Q: The target is an NMCC_0638 family (lipo)protein from Neisseria, and the binder is a 63-residue minibinder.

Target sequence: MGKATFTLTVLMLLAACGKSGASDSTERPSEKTYAQQAVKLFHTACVGTGANEEKLSAWAEQAKLLELDEQQKRQFNFESEAKRVWGIHSAEGGRFFLVSGKAYCSVKAKMADQATVESEMKALAEQVADSMGLSKRVVKEGVLPNVPTAKQTVYALEKQGAPSGMMLSVYTDSSPEAGAQAGLNLRFIGSDQ

Starting binder: MKKEEFYFAHIKDEDGNSLFIIGTKEGIEKFAKEFAKNRKKVWAYISDDDTDIKYYKEYIKKP

In silico complex, binder last:
Amino acid sequence: MGKATFTLTVLMLLAACGKSGASDSTERPSEKTYAQQAVKLFHTACVGTGANEEKLSAWAEQAKLLELDEQQKRQFNFESEAKRVWGIHSAEGGRFFLVSGKAYCSVKAKMADQATVESEMKALAEQVADSMGLSKRVVKEGVLPNVPTAKQTVYALEKQGAPSGMMLSVYTDSSPEAGAQAGLNLRFIGSDQ
Amino acid sequence: MKKEEFYFAHIKDEDGNSLFIIGTKEGIEKFAKEFAKNRKKVWAYISDDDTDIKYYKEYIKKP
Repeated sequence: MGKATFTLTVLMLLAACGKSGASDSTERPSEKTYAQQAVKLFHTACVGTGANEEKLSAWAEQAKLLELDEQQKRQFNFESEAKRVWGIHSAEGGRFFLVSGKAYCSVKAKMADQATVESEMKALAEQVADSMGLSKRVVKEGVLPNVPTAKQTVYALEKQGAPSGMMLSVYTDSSPEAGAQAGLNLRFIGSDQ
Repeated sequence: MKKEEFYFAHIKDEDGNSLFIIGTKEGIEKFAKEFAKNRKKVWAYISDDDTDIKYYKEYIKKP
């Protein structure tokens, strides 16, 4: 009974410093934390491997991530493009899936704050473009036509004259019934992986 | 924009169980301490990008 209270109390004490520092109760600090964790996972696992299936699998296996079997993938509505899926948790209660497919890597996050995911991914796209000498442009942005609770932004990271590049995308869905409230995607475009 | 520092951790126990998590340094340490309450030994191997171990902590629950 007191374990959930201990967790909440510790978080409040850190944020509040034990009294007058009570946080603004209108914010959702856990959801902002989950958004930031999702982006760090995406940066390390997806960007760090360039969505290469072999490198990503090696990273996940070295980390000993728990892999979903085919029944679990169907239960969570992962499509055939999702060749391998792993579950990841955070110390603060965040829940994530890491997804690998052909030239494709994604992090899905439950309860991630949408504005934070969008701003953090915008910053990440700029950071990656700068570090790799790539140009960045927004190729799609807005609410999805068939899902009014869902938004998508797609960044293309390209080198002029090169046959290959990357697309980083952010999908958010405010619906609590959505399988995840944030989807962070990397798709390598060009020659085969 | 404001950023918290997040780390990756492997939480291991004496039975060979291993759990990979992400978290703040404080959150990981609290998680490991709570996990250790029902174990003889728990280790937390913590890094910022899962390529280098930045530090190692051992948590021992007395019987």

What does the site look like?

A: It combines target helices, including Q37, K40 and W59, with a strand running through H89 and nearby loops. The binder meets it mainly with its first two strands and several loops. Every structure and binding outcome here is a computed prediction, not a measurement. Each trial makes replacements in the baseline, the best design so far.

Q: What's the verdict on I22H?

A: Unfavourable, with far weaker binding predicted. I22, on the binder's second strand, nestles against target Q37, K40 and S90, while its backbone hydrogen-bonds to those of target H89 and A91. With histidine, no reliable bound arrangement emerges. A polar ring probably fits this spot poorly.

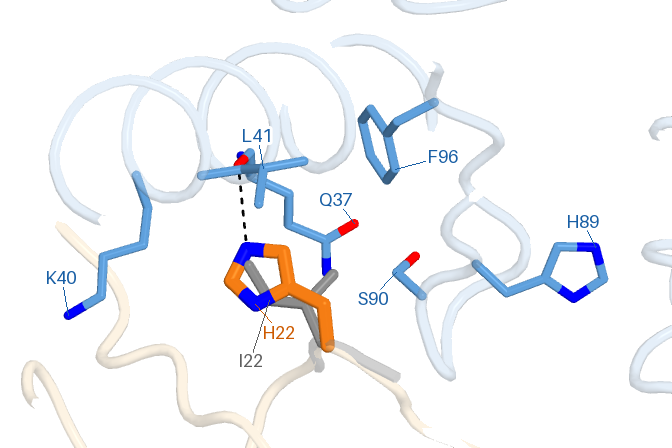
I22H, with the old side chain in gray, the new one in orange, and target residues including Q37, K40 and S90 in blue. Here and below, any dashes link polar atoms that lie close in one sampled model; the text counts only contacts that most of the models share.

Q: Does the E4V variant still hold onto the target as well as before?

A: Yes, about as well, by prediction. This loop glutamate grazes target T33 and Q36, and valine grazes only Q36. Binder H10 also loses its hydrogen bond to the backbone of target A63, at no evident cost. The baseline stays.

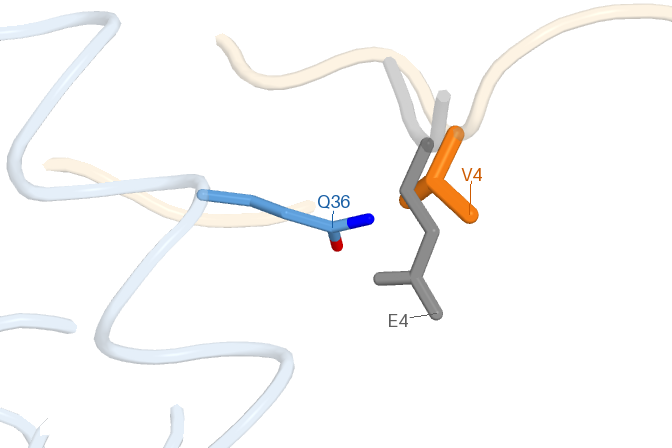
E4V beside target Q36, with the old binder laid onto the new pose.

Q: I'm thinking about M1S, F8Q and F20Y together. Worth it?

A: Probably not; binding is predicted to fall sharply. Binder M1 only brushes the target, but F8 on the first strand rests against target K40, L41 and T44, and F20 on the second sits among target W59, A63, L65 and I88. The variant cannot be placed reliably. Added polarity at those hydrophobic contacts may be responsible, though no replacement is isolated.

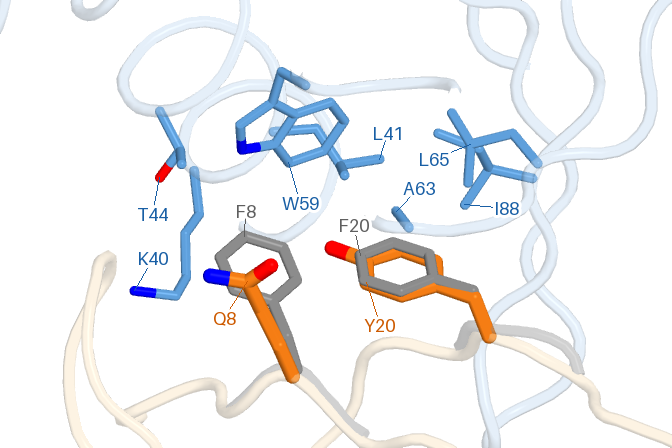
F20Y and F8Q laid onto the earlier pose, with target residues including L41, W59 and I88.

Q: What's the verdict on D50A?

A: Favourable: predicted binding improves. The loop aspartate hardly reaches target W59, whereas alanine settles against it, plausibly because a methyl group suits an aromatic ring better than a negative charge does. The binder also shifts: its N17 and L19 meet target F6 and V10 respectively, while its own F6 and I21 ease away from target K40 and A91. D50A joins the baseline.

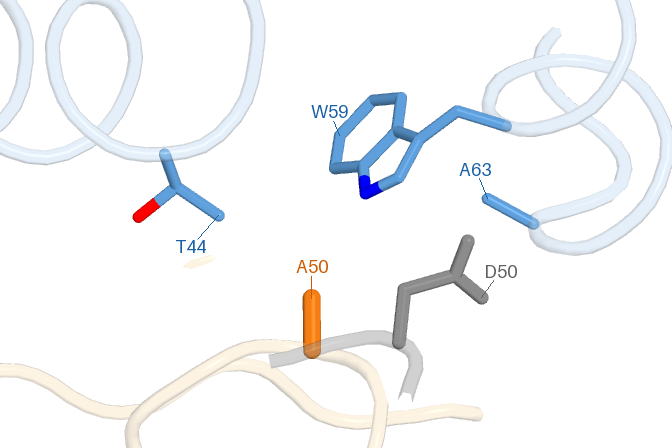
D50A with target T44, W59 and A63.

Q: Does the I21V variant hold on as well as the baseline?

A: Yes, about as well in the model. This second-strand isoleucine now only skims target H89 and A91, and the shorter valine skims those and S90. The new contacts of binder N17 and L19 disappear, as does one between binder F31 and target L14, suggesting that they contribute little. I21 stays.

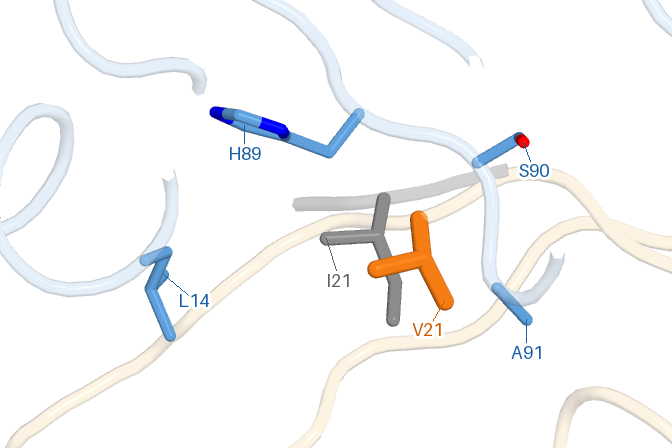
I21V with target L14, H89, S90 and A91.

Q: Would I53W be worth making?

A: Probably, yes. A gain in binding is predicted. Neither side chain at this loop position keeps a consistent hold on the target in this trial, so direct contacts don't explain it. Binder F6 and I21 return to target K40 and A91, while binder N17 and L19 lose their contacts, so the effect may be indirect. The baseline now carries D50A and I53W.

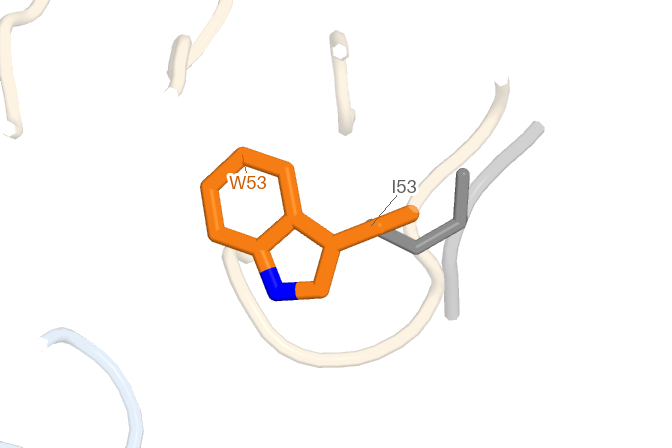
I53W, with no target residue close enough to be drawn.

Q: What's the verdict on I22S?

A: Unfavourable, with a large predicted loss. Isoleucine fills the space by target Q37, K40 and S90, and the serine variant has no dependable docked structure. Both small serine and larger histidine fare badly, which suggests that the backbone pairing here needs the support of a well-fitting hydrophobic side chain.

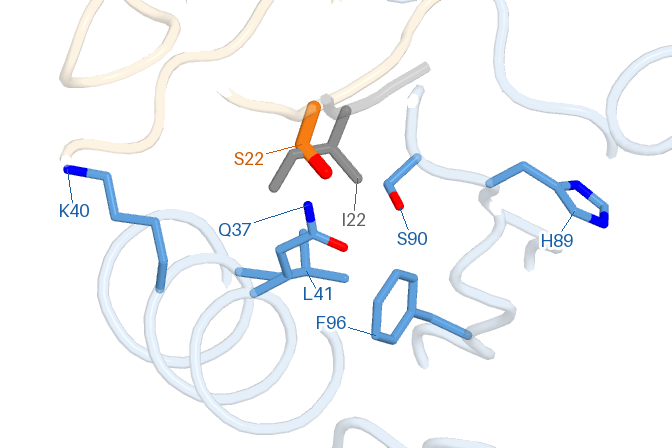
I22S with target residues including Q37, K40, H89 and S90.

Q: Does the F31Y variant still hold on as well?

A: Yes, it is expected to do about as well. F31, in the binder's first helix, leans on target A91. Tyrosine keeps that contact and also lies against target H89, hydrogen-bonding to it. A new hydrogen bond may merely repay the cost of taking polar groups out of water. The baseline is unchanged.

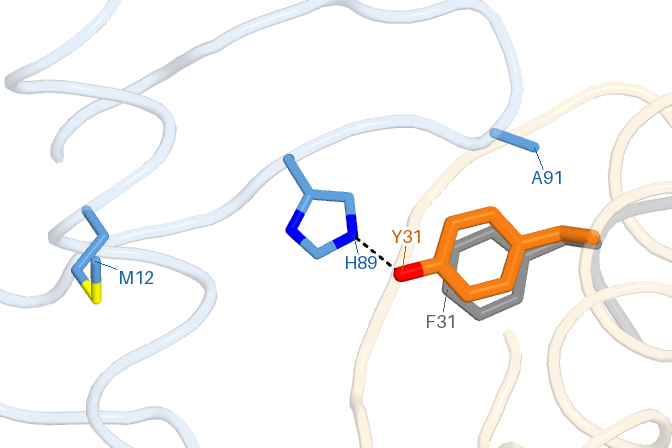
F31Y with target M12, H89 and A91.

Q: I'm considering K2R, L19F and K30D. Worth it?

A: Not for binding; no real change is expected. The positions lie in a loop, the second strand and the first helix respectively, and none engages the target consistently before or after. That probably leaves the added bulk and reversed charge little to act on. None is kept.

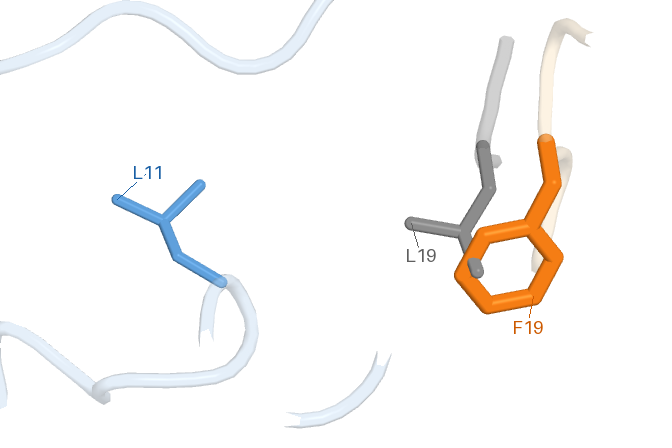
L19F with target L11.

Q: What's the verdict on K30I, F35L and D48L?

A: Neutral. Predicted binding is essentially unchanged. Helix positions 30 and 35 form no lasting target contacts in either version. Binder D48, in a loop, hydrogen-bonds to target K40 through its backbone, which leucine does too. The baseline stays.

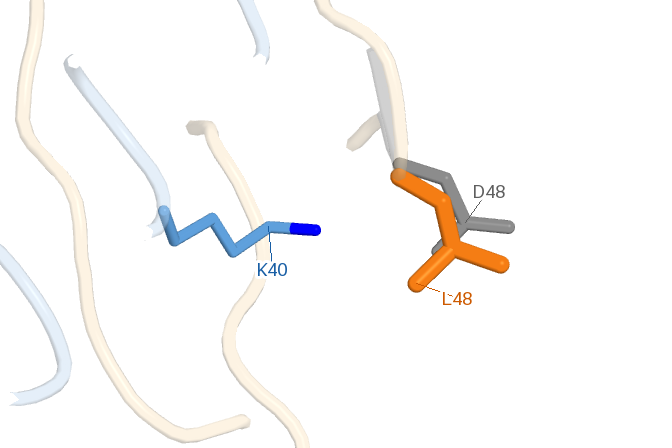
D48L with target K40.

Q: Does the E4I variant hold on as well as before?

A: Yes, computed binding is about level. Isoleucine, like glutamate, only brushes target Q36. Taken with valine, this suggests that a hydrophobic side chain finds little to cover here. E4 stays.

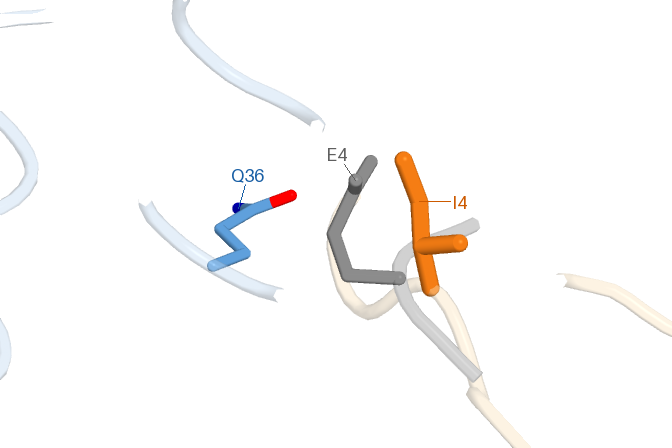
E4I with target Q36.

Q: How about T51L for the binder? Worth it?

A: Not for binding; the prediction hardly moves. Both threonine and leucine make only glancing contact with target W59 from this loop. A salt bridge appears between binder K3 and target E120, without a net benefit, and the replacement is left out.

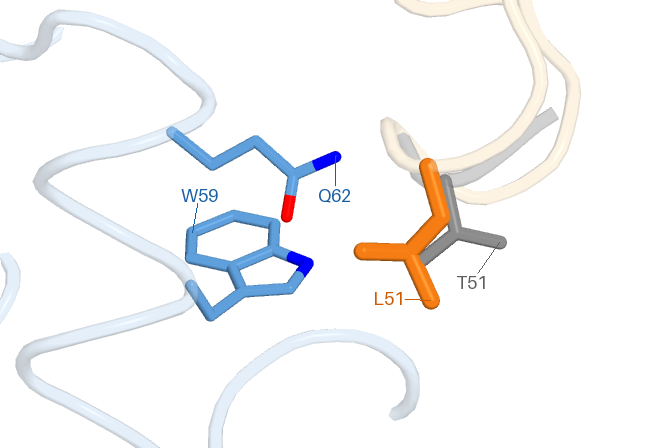
T51L with target W59 and Q62.

Q: What's the verdict on E4K, F6L and A50V?

A: Unfavourable, with weaker binding predicted. Lysine gives up position 4's faint contact with target Q36. Binder F6 spreads from its loop across target T33, Q36, Q37 and K40, and the smaller leucine misses T33. Valine at 50 touches target A63 as well as W59, but binder F20 loses its contact with W59. Reduced coverage at 6 or crowding at 50 could be the cause, but the trial doesn't separate the replacements. None is kept.

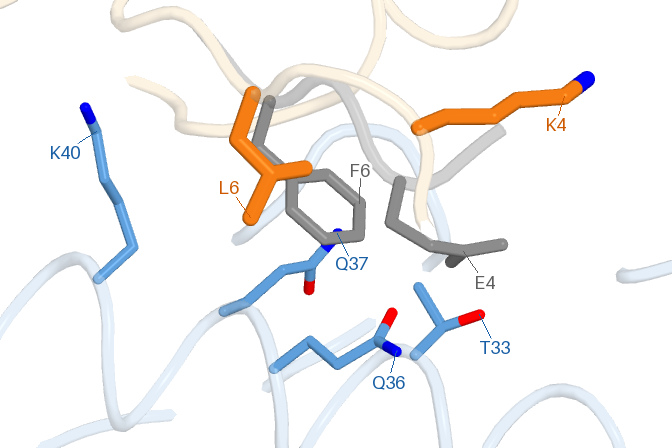
F6L and E4K with target T33, Q36, Q37 and K40.

Q: Does the K2I variant still hold onto the target as well?

A: Yes, about as well, according to the prediction. Neither lysine nor isoleucine has a persistent target partner at this loop position, so the charge seems dispensable. The baseline keeps K2.

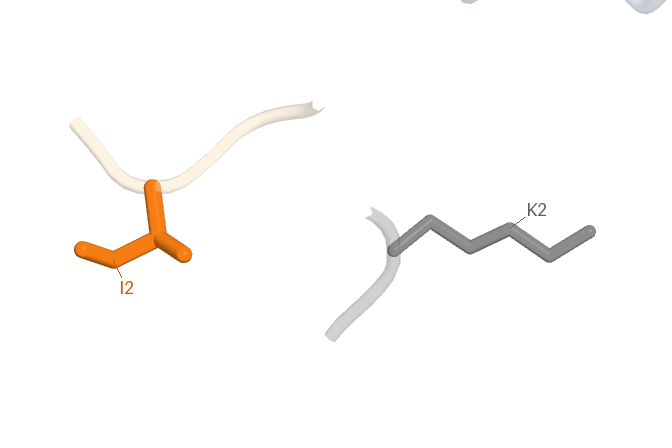
K2I, with the old binder laid onto the new pose and no target residue close enough to be drawn.

Q: I'm thinking about F8Y, H10Q and F31Y. Worth it?

A: Probably, yes. Binding is predicted to improve. Y8 retains the ring's contacts with target K40, L41 and T44, and adds hydrogen bonds to T44 and the K40 backbone. Further along the first strand, H10 rests on target A63 and hydrogen-bonds to its backbone; flexible glutamine gives up that packing but bonds to the backbones of both Q62 and A63. Y31 leans on target A91, as phenylalanine does.

F31Y alone is neutral, and the salt bridge from binder K3 to target E120, which reappears here, brings no gain with T51L. That points toward positions 8 and 10, though neither can be credited individually. All three replacements join the baseline.

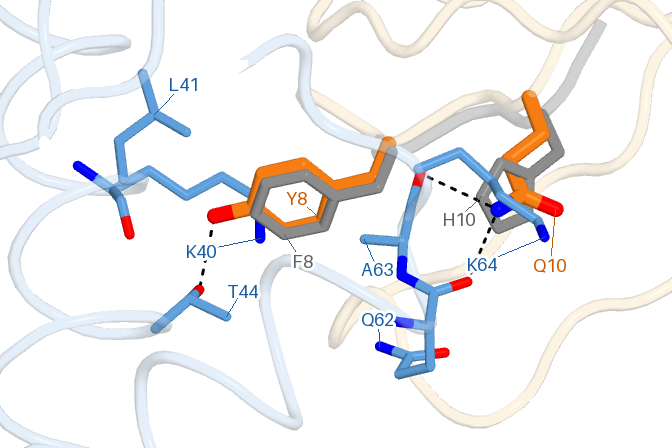
F8Y and H10Q with target residues including K40, T44, Q62 and A63.

Q: Which design comes out best overall?

A: The one carrying F8Y, H10Q, F31Y, D50A and I53W. Its predicted binding is far better than the starting design's, and its interface is modelled with confidence. In this structure W53 does reach the target, hydrogen-bonding to Q62 and resting against A63.

Final binder: MKKEEFYYAQIKDEDGNSLFIIGTKEGIEKYAKEFAKNRKKVWAYISDDATDWKYYKEYIKKP

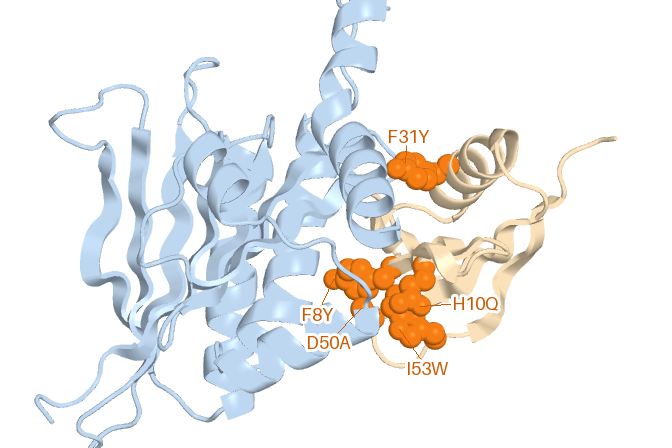
The whole final complex, with the target pale blue, the binder pale orange, and side chains that differ from the start as orange spheres.

Q: So what does this target want from a binder?

A: The predictions favor a strand paired with the backbone of target H89 and A91, supported by hydrophobic isoleucine at binder position 22. Around it they favor aromatic rings: F6 over the target helix near Q37, Y8 by target L41 and T44, and F20 against target L65 and I88. Polar groups appear useful where they add hydrogen bonds while the ring contacts survive, as with Y8 and Q10 together. Near target W59 and A63, they favor small, uncharged alanine at binder position 50 and tryptophan at 53.

They argue against histidine or serine at 22, and against the combinations that put glutamine at 8 with tyrosine at 20, or leucine at 6 with valine at 50. Extra hydrophobicity at loosely engaged binder positions such as 2, 4 and 51 brings no predicted gain.